# A minibinder against an actinomycete ECF sigma factor

The surface this binder covers is a long, mostly helical stretch of an ECF-subfamily RNA polymerase sigma-70 factor from Actinomycetes. It runs from an aromatic patch with a charged rim, across a ridge of tyrosine and arginine, to a leucine-rich groove. All structures and outcomes here are computed, and none has been tested experimentally.

Target: MLAEQQLVVDQESDAWYVHASLVNHRLFTVLYDRHAPALYRYARGRVGADAVDDMVSETFLVAFRRRHRYDTSRVDARPWLFGILTKEISHYRRRERAHYRAMARCDPGEVAPDPAERAVAGAAAHALRAPLARALSDLAARDRDVLLLIAWGGLSYEETAQAIGIPVGTVRSRLNRARRKVSSALGGNDPTRAVEETM

Starting binder, 78 residues: DDDDDDLFDDEEDREEYREDLRNNGGFSDEERDMRKEFRKRMKELKKEEIRAFGSPDEFDRTQEQMLTIELLRFLGLI

In silico complex, binder last:
């Protein structure tokens, strides 16, 4: 038991597999297996179900083609992969806008009933879905990128800065602006106070 | 604010993207192999998720609802 955990070697980092894939290209699939689910969720929210499969697959192909440029001192490849995916999404901005418009127009059905707590969150999500989609569509792309990399991508401020190549202070200012604009559009109680208390 | 549109902030990346499109038939055997592997893995990943939800439509609706809830909670609106 403890010996088996000690046999999990440090060379199994993302950086290790990117480097090893220069010799055995199939080892790059480990990055896919580790990270495709998180990239899928982020992309699904931005471009919808019809485009997400191809976009995630193209992201990994671009990453594979560029793997010899990867900075192996960065043991976690998530910022690199999310950065590439965000660029892929930006190549198809019309598709992203179309997805938000579709979200704003229809609620095609209900999911299965949830426990009482989830039922309340589901009702709020249903009521706020259309104005949220409109607010996301109205954000500048640079502000939307930061907001969604953090909120859906799960990246830290510094990881987001790395992913899109901007200073972390710029990440903070773009996030604050995006949060303020979306909360105001949805009629949130005192957007300034809500932002201040969560920060 | 909404002053700038920075869809392509890196001209080097934009040119490389355009060059890859022009030279699509120049992909190496390794790149073609990996493209097939990634697409295959995506289908397998979704097959398990879709089976749990009963249909692709229910899977998609649930994903969209959860993403909406997550964003609203991040914003402090729920």
């Amino acid at each position: 038991m403890l010996a088996e955990q000690q046999l999990v070697v440090d060379q199994e980092s993302d950086a290790w597999y990117v480097h090893a894939s220069l010799v055995n290209h199939r080892l790059f699939t480990v990055l896919y297996d580790r990270h495709a689910p998180a990239l899928y969720r982020y992309a699904r929210g931005r471009v919808g179900a019809d485009a997400v499969d191809d976009m995630v697959s193209e992201t990994f192909l671009v990453a594979f083609r560029r793997r010899h440029r990867y900075d192996t001192s960065r043991v976690d490849a998530r910022p690199w992969l999310f950065g590439i995916l965000t660029k892929e999404i930006s190549h198809y901005r019309r598709r992203e806008r179309a997805h938000y418009r579709a979200m704003a127009r229809c609620d095609p059905g209900e999911v299965a009933p949830d426990p009482a707590e989830r039922a309340v969150a589901g009702a709020a999500a249903h009521a706020l879905r259309a104005p949220l989609a409109r607010a996301l569509s109205d954000l500048a792309a640079r502000d939307r990128d930061v907001l969604l990399l953090i909120a859906w991508g799960g990246l830290s401020y510094e990881e987001t800065a790395q992913a899109i190549g901007i200073p972390v202070g710029t990440v903070r200012s773009r996030l604050n602006r995006a949060r303020r604009k979306v909360s105001s559009a949805l009629g949130g109680n005192d957007p300034t106070r809500a932002v201040e208390e969560t920060m | 604010d909404d002053d700038d549109d920075d869809l392509f902030d890196d001209e080097e990346d934009r040119e490389e993207y355009r060059e890859d499109l022009r030279n699509n038939g120049g992909f190496s055997d390794e790149e073609r192999d990996m493209r097939k592997e990634f697409r295959k893995r995506m289908k397998e990943l979704k097959k398990e998720e879709i089976r749990a939800f009963g249909s692709p439509d229910e899977f998609d609706r649930t994903q969209e609802q959860m993403l909406t809830i997550e964003l609203l909670r991040f914003l402090g609106l729920i």

The binder's helix 3 lays Met34, Phe38 and Met42 along the aromatic patch, while helix 4 crosses the ridge and sets Leu71, Leu72, Phe74 and Leu75 in the groove. Each variant edits the incumbent, the best binder so far.

## The N-terminal segment and the interface edges

The D1M, D5N, F8M and D33E variant versus the starting design: the two are predicted to bind about equally. On helix 3, the longer Glu33 keeps aspartate's hydrogen bond to target His25 and salt bridge to Arg26. Met1 gives up a salt bridge to target Lys181, and binder positions 5 and 8 have no lasting contact before or after.

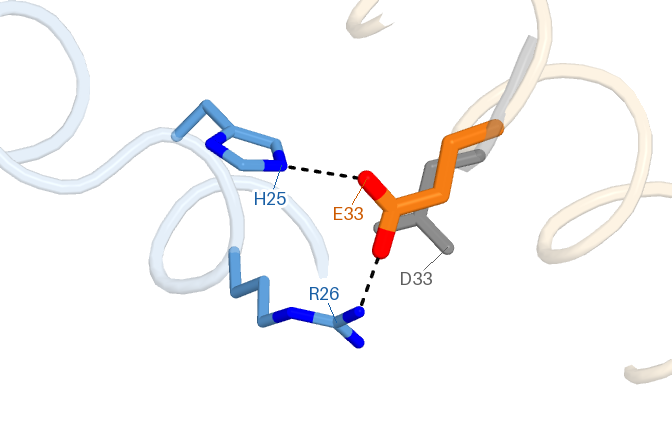
D33E beside target His25 and Arg26, with the old side chain gray, the new one orange and target residues blue. Here and below, any dashes link polar atoms that lie close in one sampled model; only those that persist from model to model count as bonds in the text.

The thing to know about D1M, D6P, L7F and F8H is that they leave the predicted interaction much as it was. The binder loses the bridge to target Lys181, Leu7's contact with target Arg93 and the faint contacts of Asp6. None of the replacements settles on the target, which suggests that this segment contributes little.

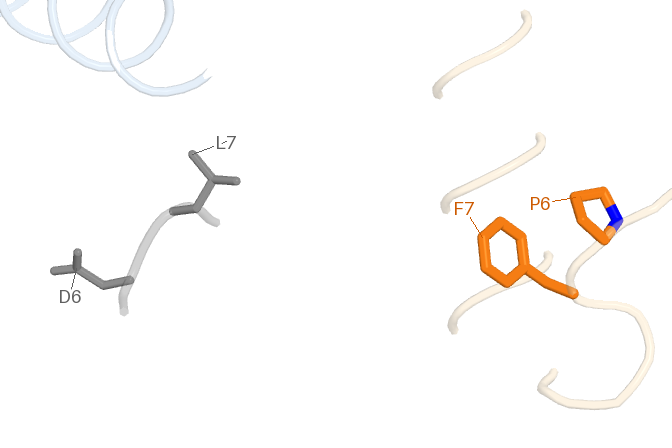
L7F and D6P, with the old binder laid onto the new pose and no target residue near enough to draw.

Predicted affinity following D2N and I69L turns out essentially unchanged. Asn2 removes a negative charge near target Asp143, with no evident benefit. On helix 4, Leu69 covers target Ala121 and Ala125 as isoleucine does, so these small side chains seem to accept either shape.

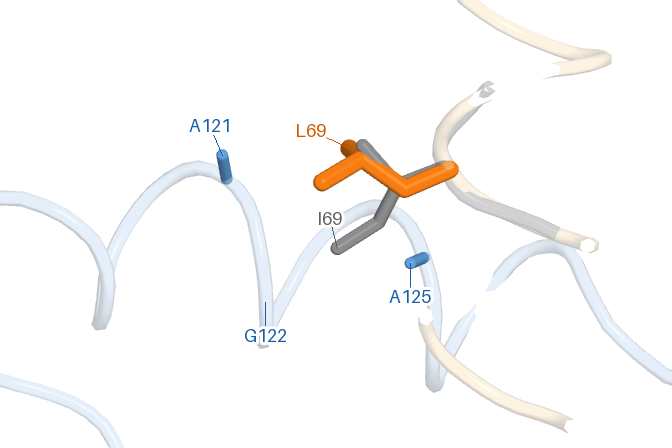
I69L beside target Ala121, Gly122 and Ala125.

With D33N, R35K, Q63R and L67I, modelled binding weakens. Neutral Asn33 loses its hold on target His25 and Arg26, and nearby binder Glu30 loses its bridge to target Arg67. Lys35 trades a salt bridge with target Glu58 for contact with Leu61. On helix 4, Arg63 leans more fully on target Arg41, while Ile67 leaves that residue and meets target Gly45. Lost charge pairing is a plausible cause, consistent with the tolerated Glu33, but no edit is isolated.

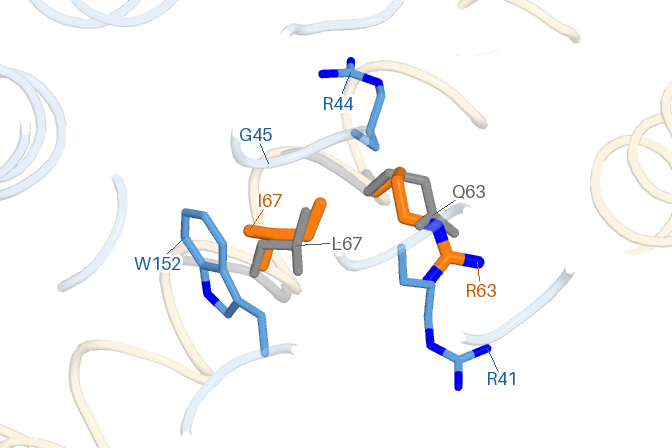
L67I and Q63R beside target Arg41, Arg44, Gly45 and Trp152.

In the D1M and L7F variant, the computed bond with the target is about as strong as in the incumbent. Contacts with target Lys181 and Arg93 again disappear without replacement, further evidence that they are dispensable.

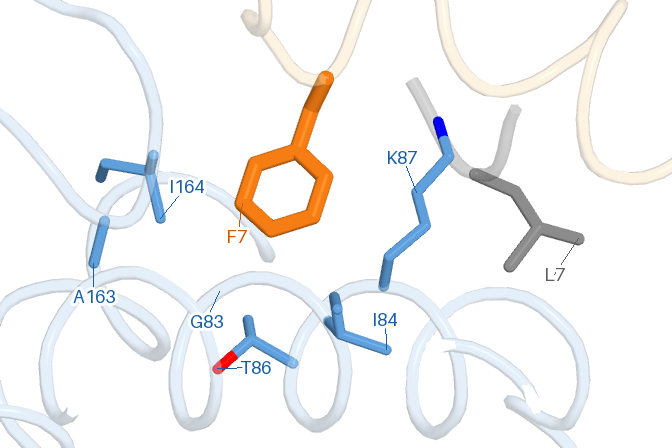
L7F near target Thr86, Lys87 and Ile164, with the old binder laid onto the new pose.

## Helix 4, the ridge and the groove

So, E31D, Q65S, L67W and E70I versus the incumbent: predicted binding is about the same. Asp31 gains a salt bridge to target Arg65 but leaves Phe64, and Ser65 stays peripheral. Trp67 keeps leucine's contacts with target Arg41 and Trp152, loses Arg44 and adds a hydrogen bond to the Arg41 backbone. Ile70 cannot keep glutamate's salt bridge to that arginine. Gains and losses may cancel, and the starting design remains the incumbent.

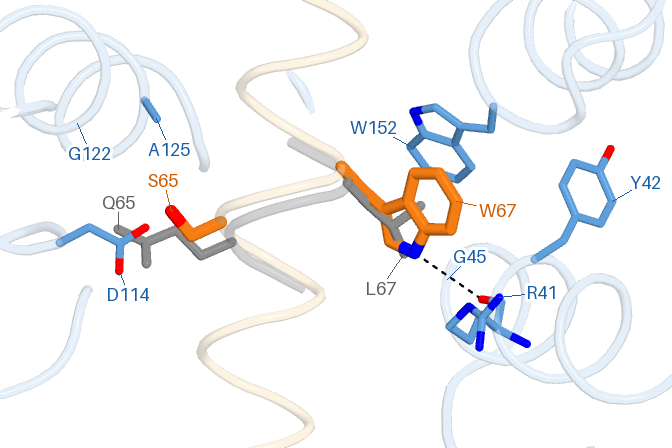
L67W and Q65S with target Arg41, Gly122, Ala125 and Trp152.

The thing to know about Q63L and E64M is that they strengthen the predicted interaction. Where Gln63 only grazes target Arg41, Leu63 rests against Tyr40, Arg41 and Arg44 of the ridge. Met64 replaces glutamate's salt bridge to target Arg44 with packing against Arg44 and His99, while binder Asp60 and Leu67 lose a backbone hydrogen bond and a packing contact, respectively, with that arginine.

Arginine has a hydrocarbon stem beneath its charged tip, and covering those stems and the tyrosine ring probably repays the lost polar contacts. The edits share the credit, and both are carried forward.

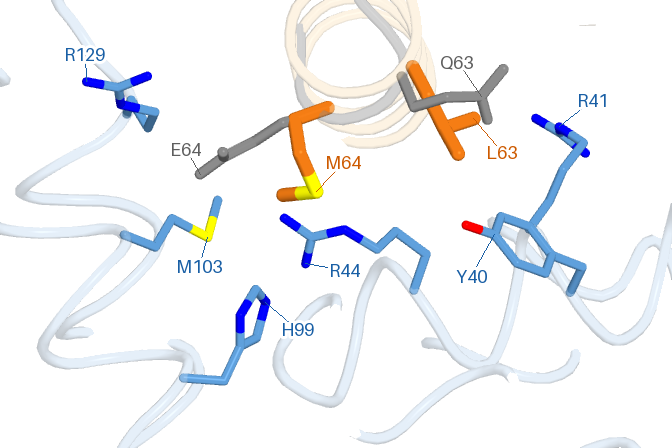
E64M and Q63L with target Tyr40, Arg41, Arg44, His99 and Met103.

Computed affinity following D6S, F8L, L72P and I78A turns out lower. Leu72 spans target Ala125, Leu128 and Leu132, whereas Pro72 reaches only Leu128. Proline also lacks the backbone hydrogen that a helix needs, making it the likeliest cause. Ala78 loses only glancing contacts, and binder positions 6 and 8 stay unengaged.

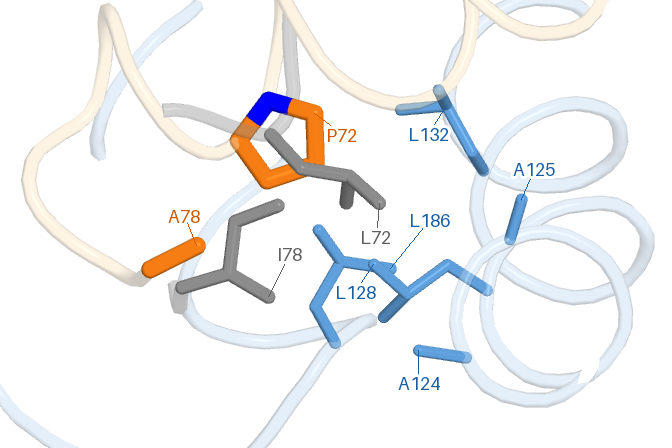
L72P and I78A with target Ala124, Ala125, Leu128 and Leu132.

## Helix 3 and its approach to the ridge

With L7Y, D13T, L45W and D60Q, predicted binding improves. Leu45 rests on target Pro37, and the broader Trp45 extends that contact to Tyr40. Asp60, which forms a salt bridge with target Arg44 in the incumbent, becomes a glutamine that hydrogen-bonds to target Tyr40 and Arg44 and lies against Ala49.

Tyr7 merely brushes target Lys87, and Thr13 makes no lasting contact. Fuller engagement of target Tyr40 from both helices is therefore the likely explanation, though the contributions cannot be separated. All four edits enter the incumbent.

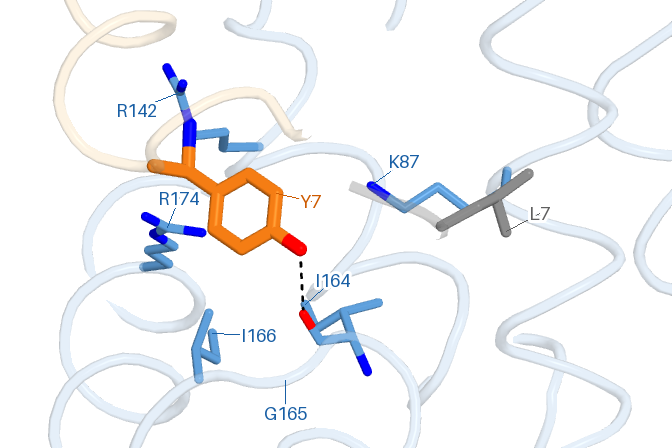
L7Y near target Lys87, Arg142 and Ile164, with the old binder laid onto the new pose.

In the Y7L, F8H, Y17T and E37Q variant, the bond with the target is expected to be about as strong as in the incumbent. Gln37 loses the salt bridge to target Arg26 but still lies against it and also reaches Thr29, so this charge pair appears optional. The other edited positions make fleeting contact at most.

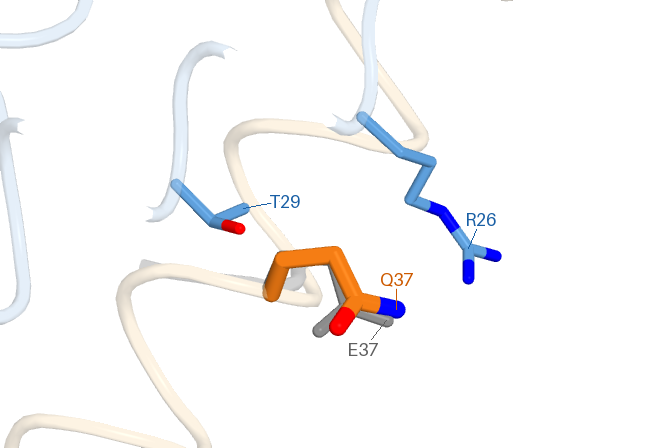
E37Q beside target Arg26 and Thr29.

Set against the incumbent, the R41K, W45H, K46R and E49D variant is predicted to bind more weakly. Lys41 preserves arginine's contacts, including the salt bridge to target Asp33. Arg46 keeps the bridge to target Asp53 but no longer lies along it or Tyr40. The smaller, more polar His45 also leaves target Tyr40 and scarcely reaches Pro37, while Asp49 loses a marginal contact. Uncovering the tyrosine may explain the result, although binder Phe38 loses some contacts too.

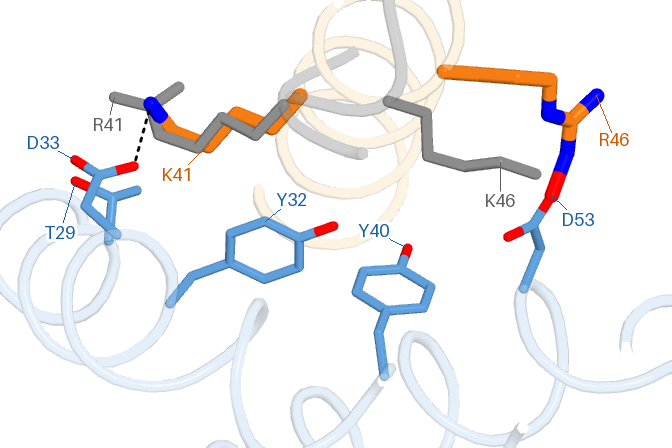
R41K and K46R with target Thr29, Tyr32, Asp33, Tyr40 and Asp53.

## The hydrophobic contacts and their periphery

The thing to know about D4Y, R14Y, F59V and L72Y is that they weaken the modelled interaction. The short Val59 loses phenylalanine's contact with target Tyr40. Tyr72 gains target Leu186 and a hydrogen bond to the Leu128 backbone, but both it and binder Thr68 leave target Ala125. Tyr4 stays marginal, and Tyr14 adds target Glu88 to its contact with His91. Either a less covered ridge or a bulky ring in the groove could outweigh these additions.

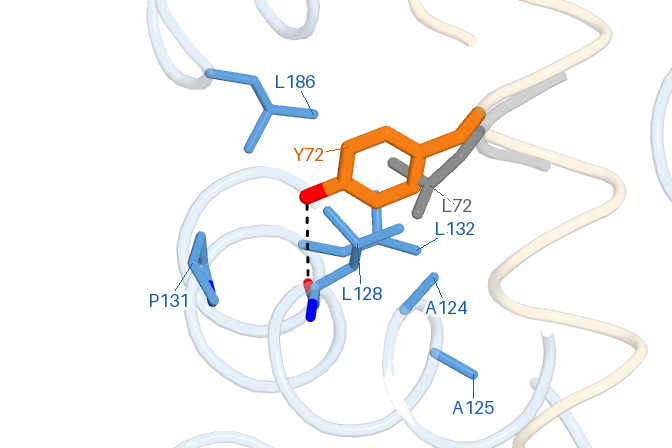
L72Y with target Ala125, Leu128, Leu132 and Leu186.

Predicted affinity following D4W and D9S comes out about the same. Asp4 hardly meets the target, whereas Trp4 lies against target Arg93, Glu96, Arg97, Tyr100, Ser137 and Arg144, with a backbone hydrogen bond to Arg93. Binder position 9 stays free. The contacts do not explain why so broad a new patch brings no gain.

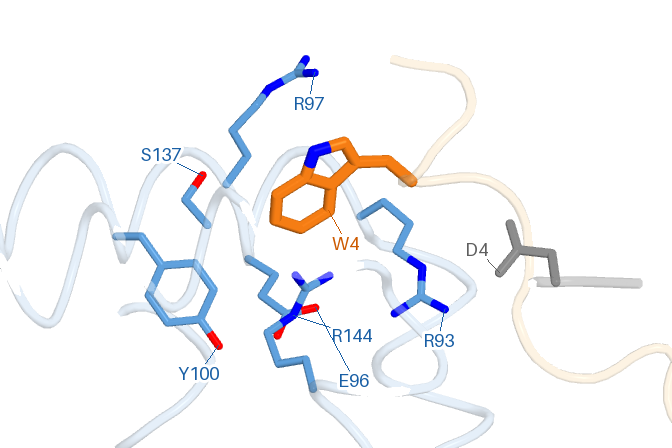
D4W with target Arg93, Arg97, Tyr100 and Arg144, the old binder laid onto the new pose.

With D6G, E16R, Y17T and Q65E, computed binding holds steady. Binder positions 6, 16 and 17 have no stable partner in either model, and Glu65 only skims target Gly122 and Ala125. These charge changes are probably too peripheral to matter.

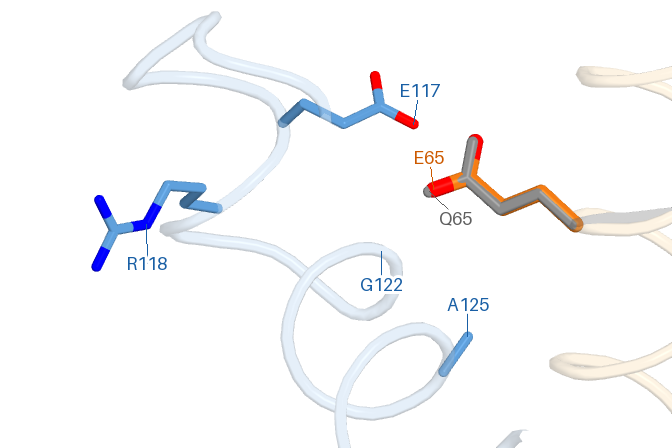
Q65E near target Glu117, Arg118, Gly122 and Ala125.

In the D20Y, F38H, L72F and R73L variant, the predicted bond with the target is weaker than in the incumbent. Phe38 nestles among target Phe28, Tyr32, Phe60 and Leu61, and His38 retains only Tyr32 and Phe60. Phe72 keeps leucine's partners and adds target Leu186, Tyr20 gains target Arg65, and Leu73 loses a faint contact. A smaller, polar ring in the aromatic patch is the most apparent cause, but a cost from extra bulk at position 72 cannot be excluded.

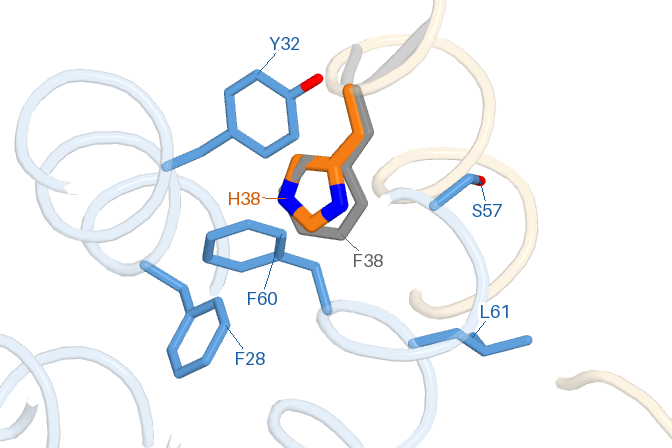
F38H among target Phe28, Tyr32, Ser57, Phe60 and Leu61.

## The whole interface

The best design overall carries L7Y, D13T, L45W, D60Q, Q63L and E64M. It is predicted to bind more tightly than the starting design, and its interface is modelled with confidence.

Final binder: DDDDDDYFDDEETREEYREDLRNNGGFSDEERDMRKEFRKRMKEWKKEEIRAFGSPDEFQRTLMQMLTIELLRFLGLI

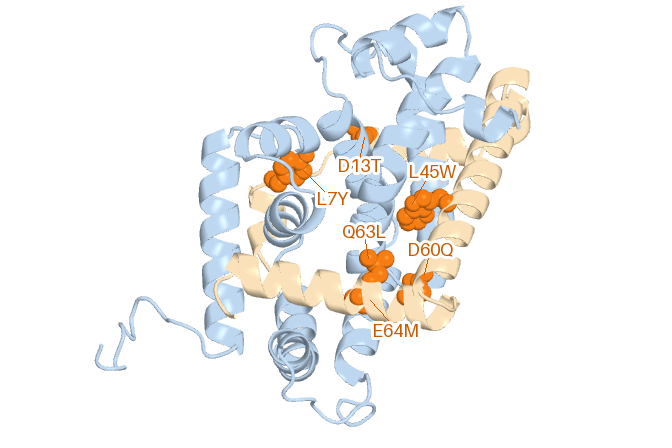
The final complex, with the target pale blue, the binder pale orange and side chains that differ from the start as orange spheres.

The predictions favor a binder that covers the target's Tyr40, Arg41 and Arg44 ridge. The preferred combination has large aromatic side chains at binder positions 45 and 59, nonpolar ones at 63 and 64, and a hydrogen-bonding glutamine at 60. On either side, binder Met34, Phe38 and Met42 hold the aromatic patch, and Leu71, Leu72, Phe74 and Leu75 fill the groove, although of these only positions 38 and 72 are tested. At the rim, an acidic residue at binder position 33 and lysine at 46 look worth keeping.

The predictions disfavor variants with histidine at 38 or 45, valine at 59, or proline or an aromatic ring at 72, with the caution that each comes alongside other edits. Edits confined to the N-terminal segment bring no predicted gain even when they add contacts, so helices 3 and 4 appear to carry the interface.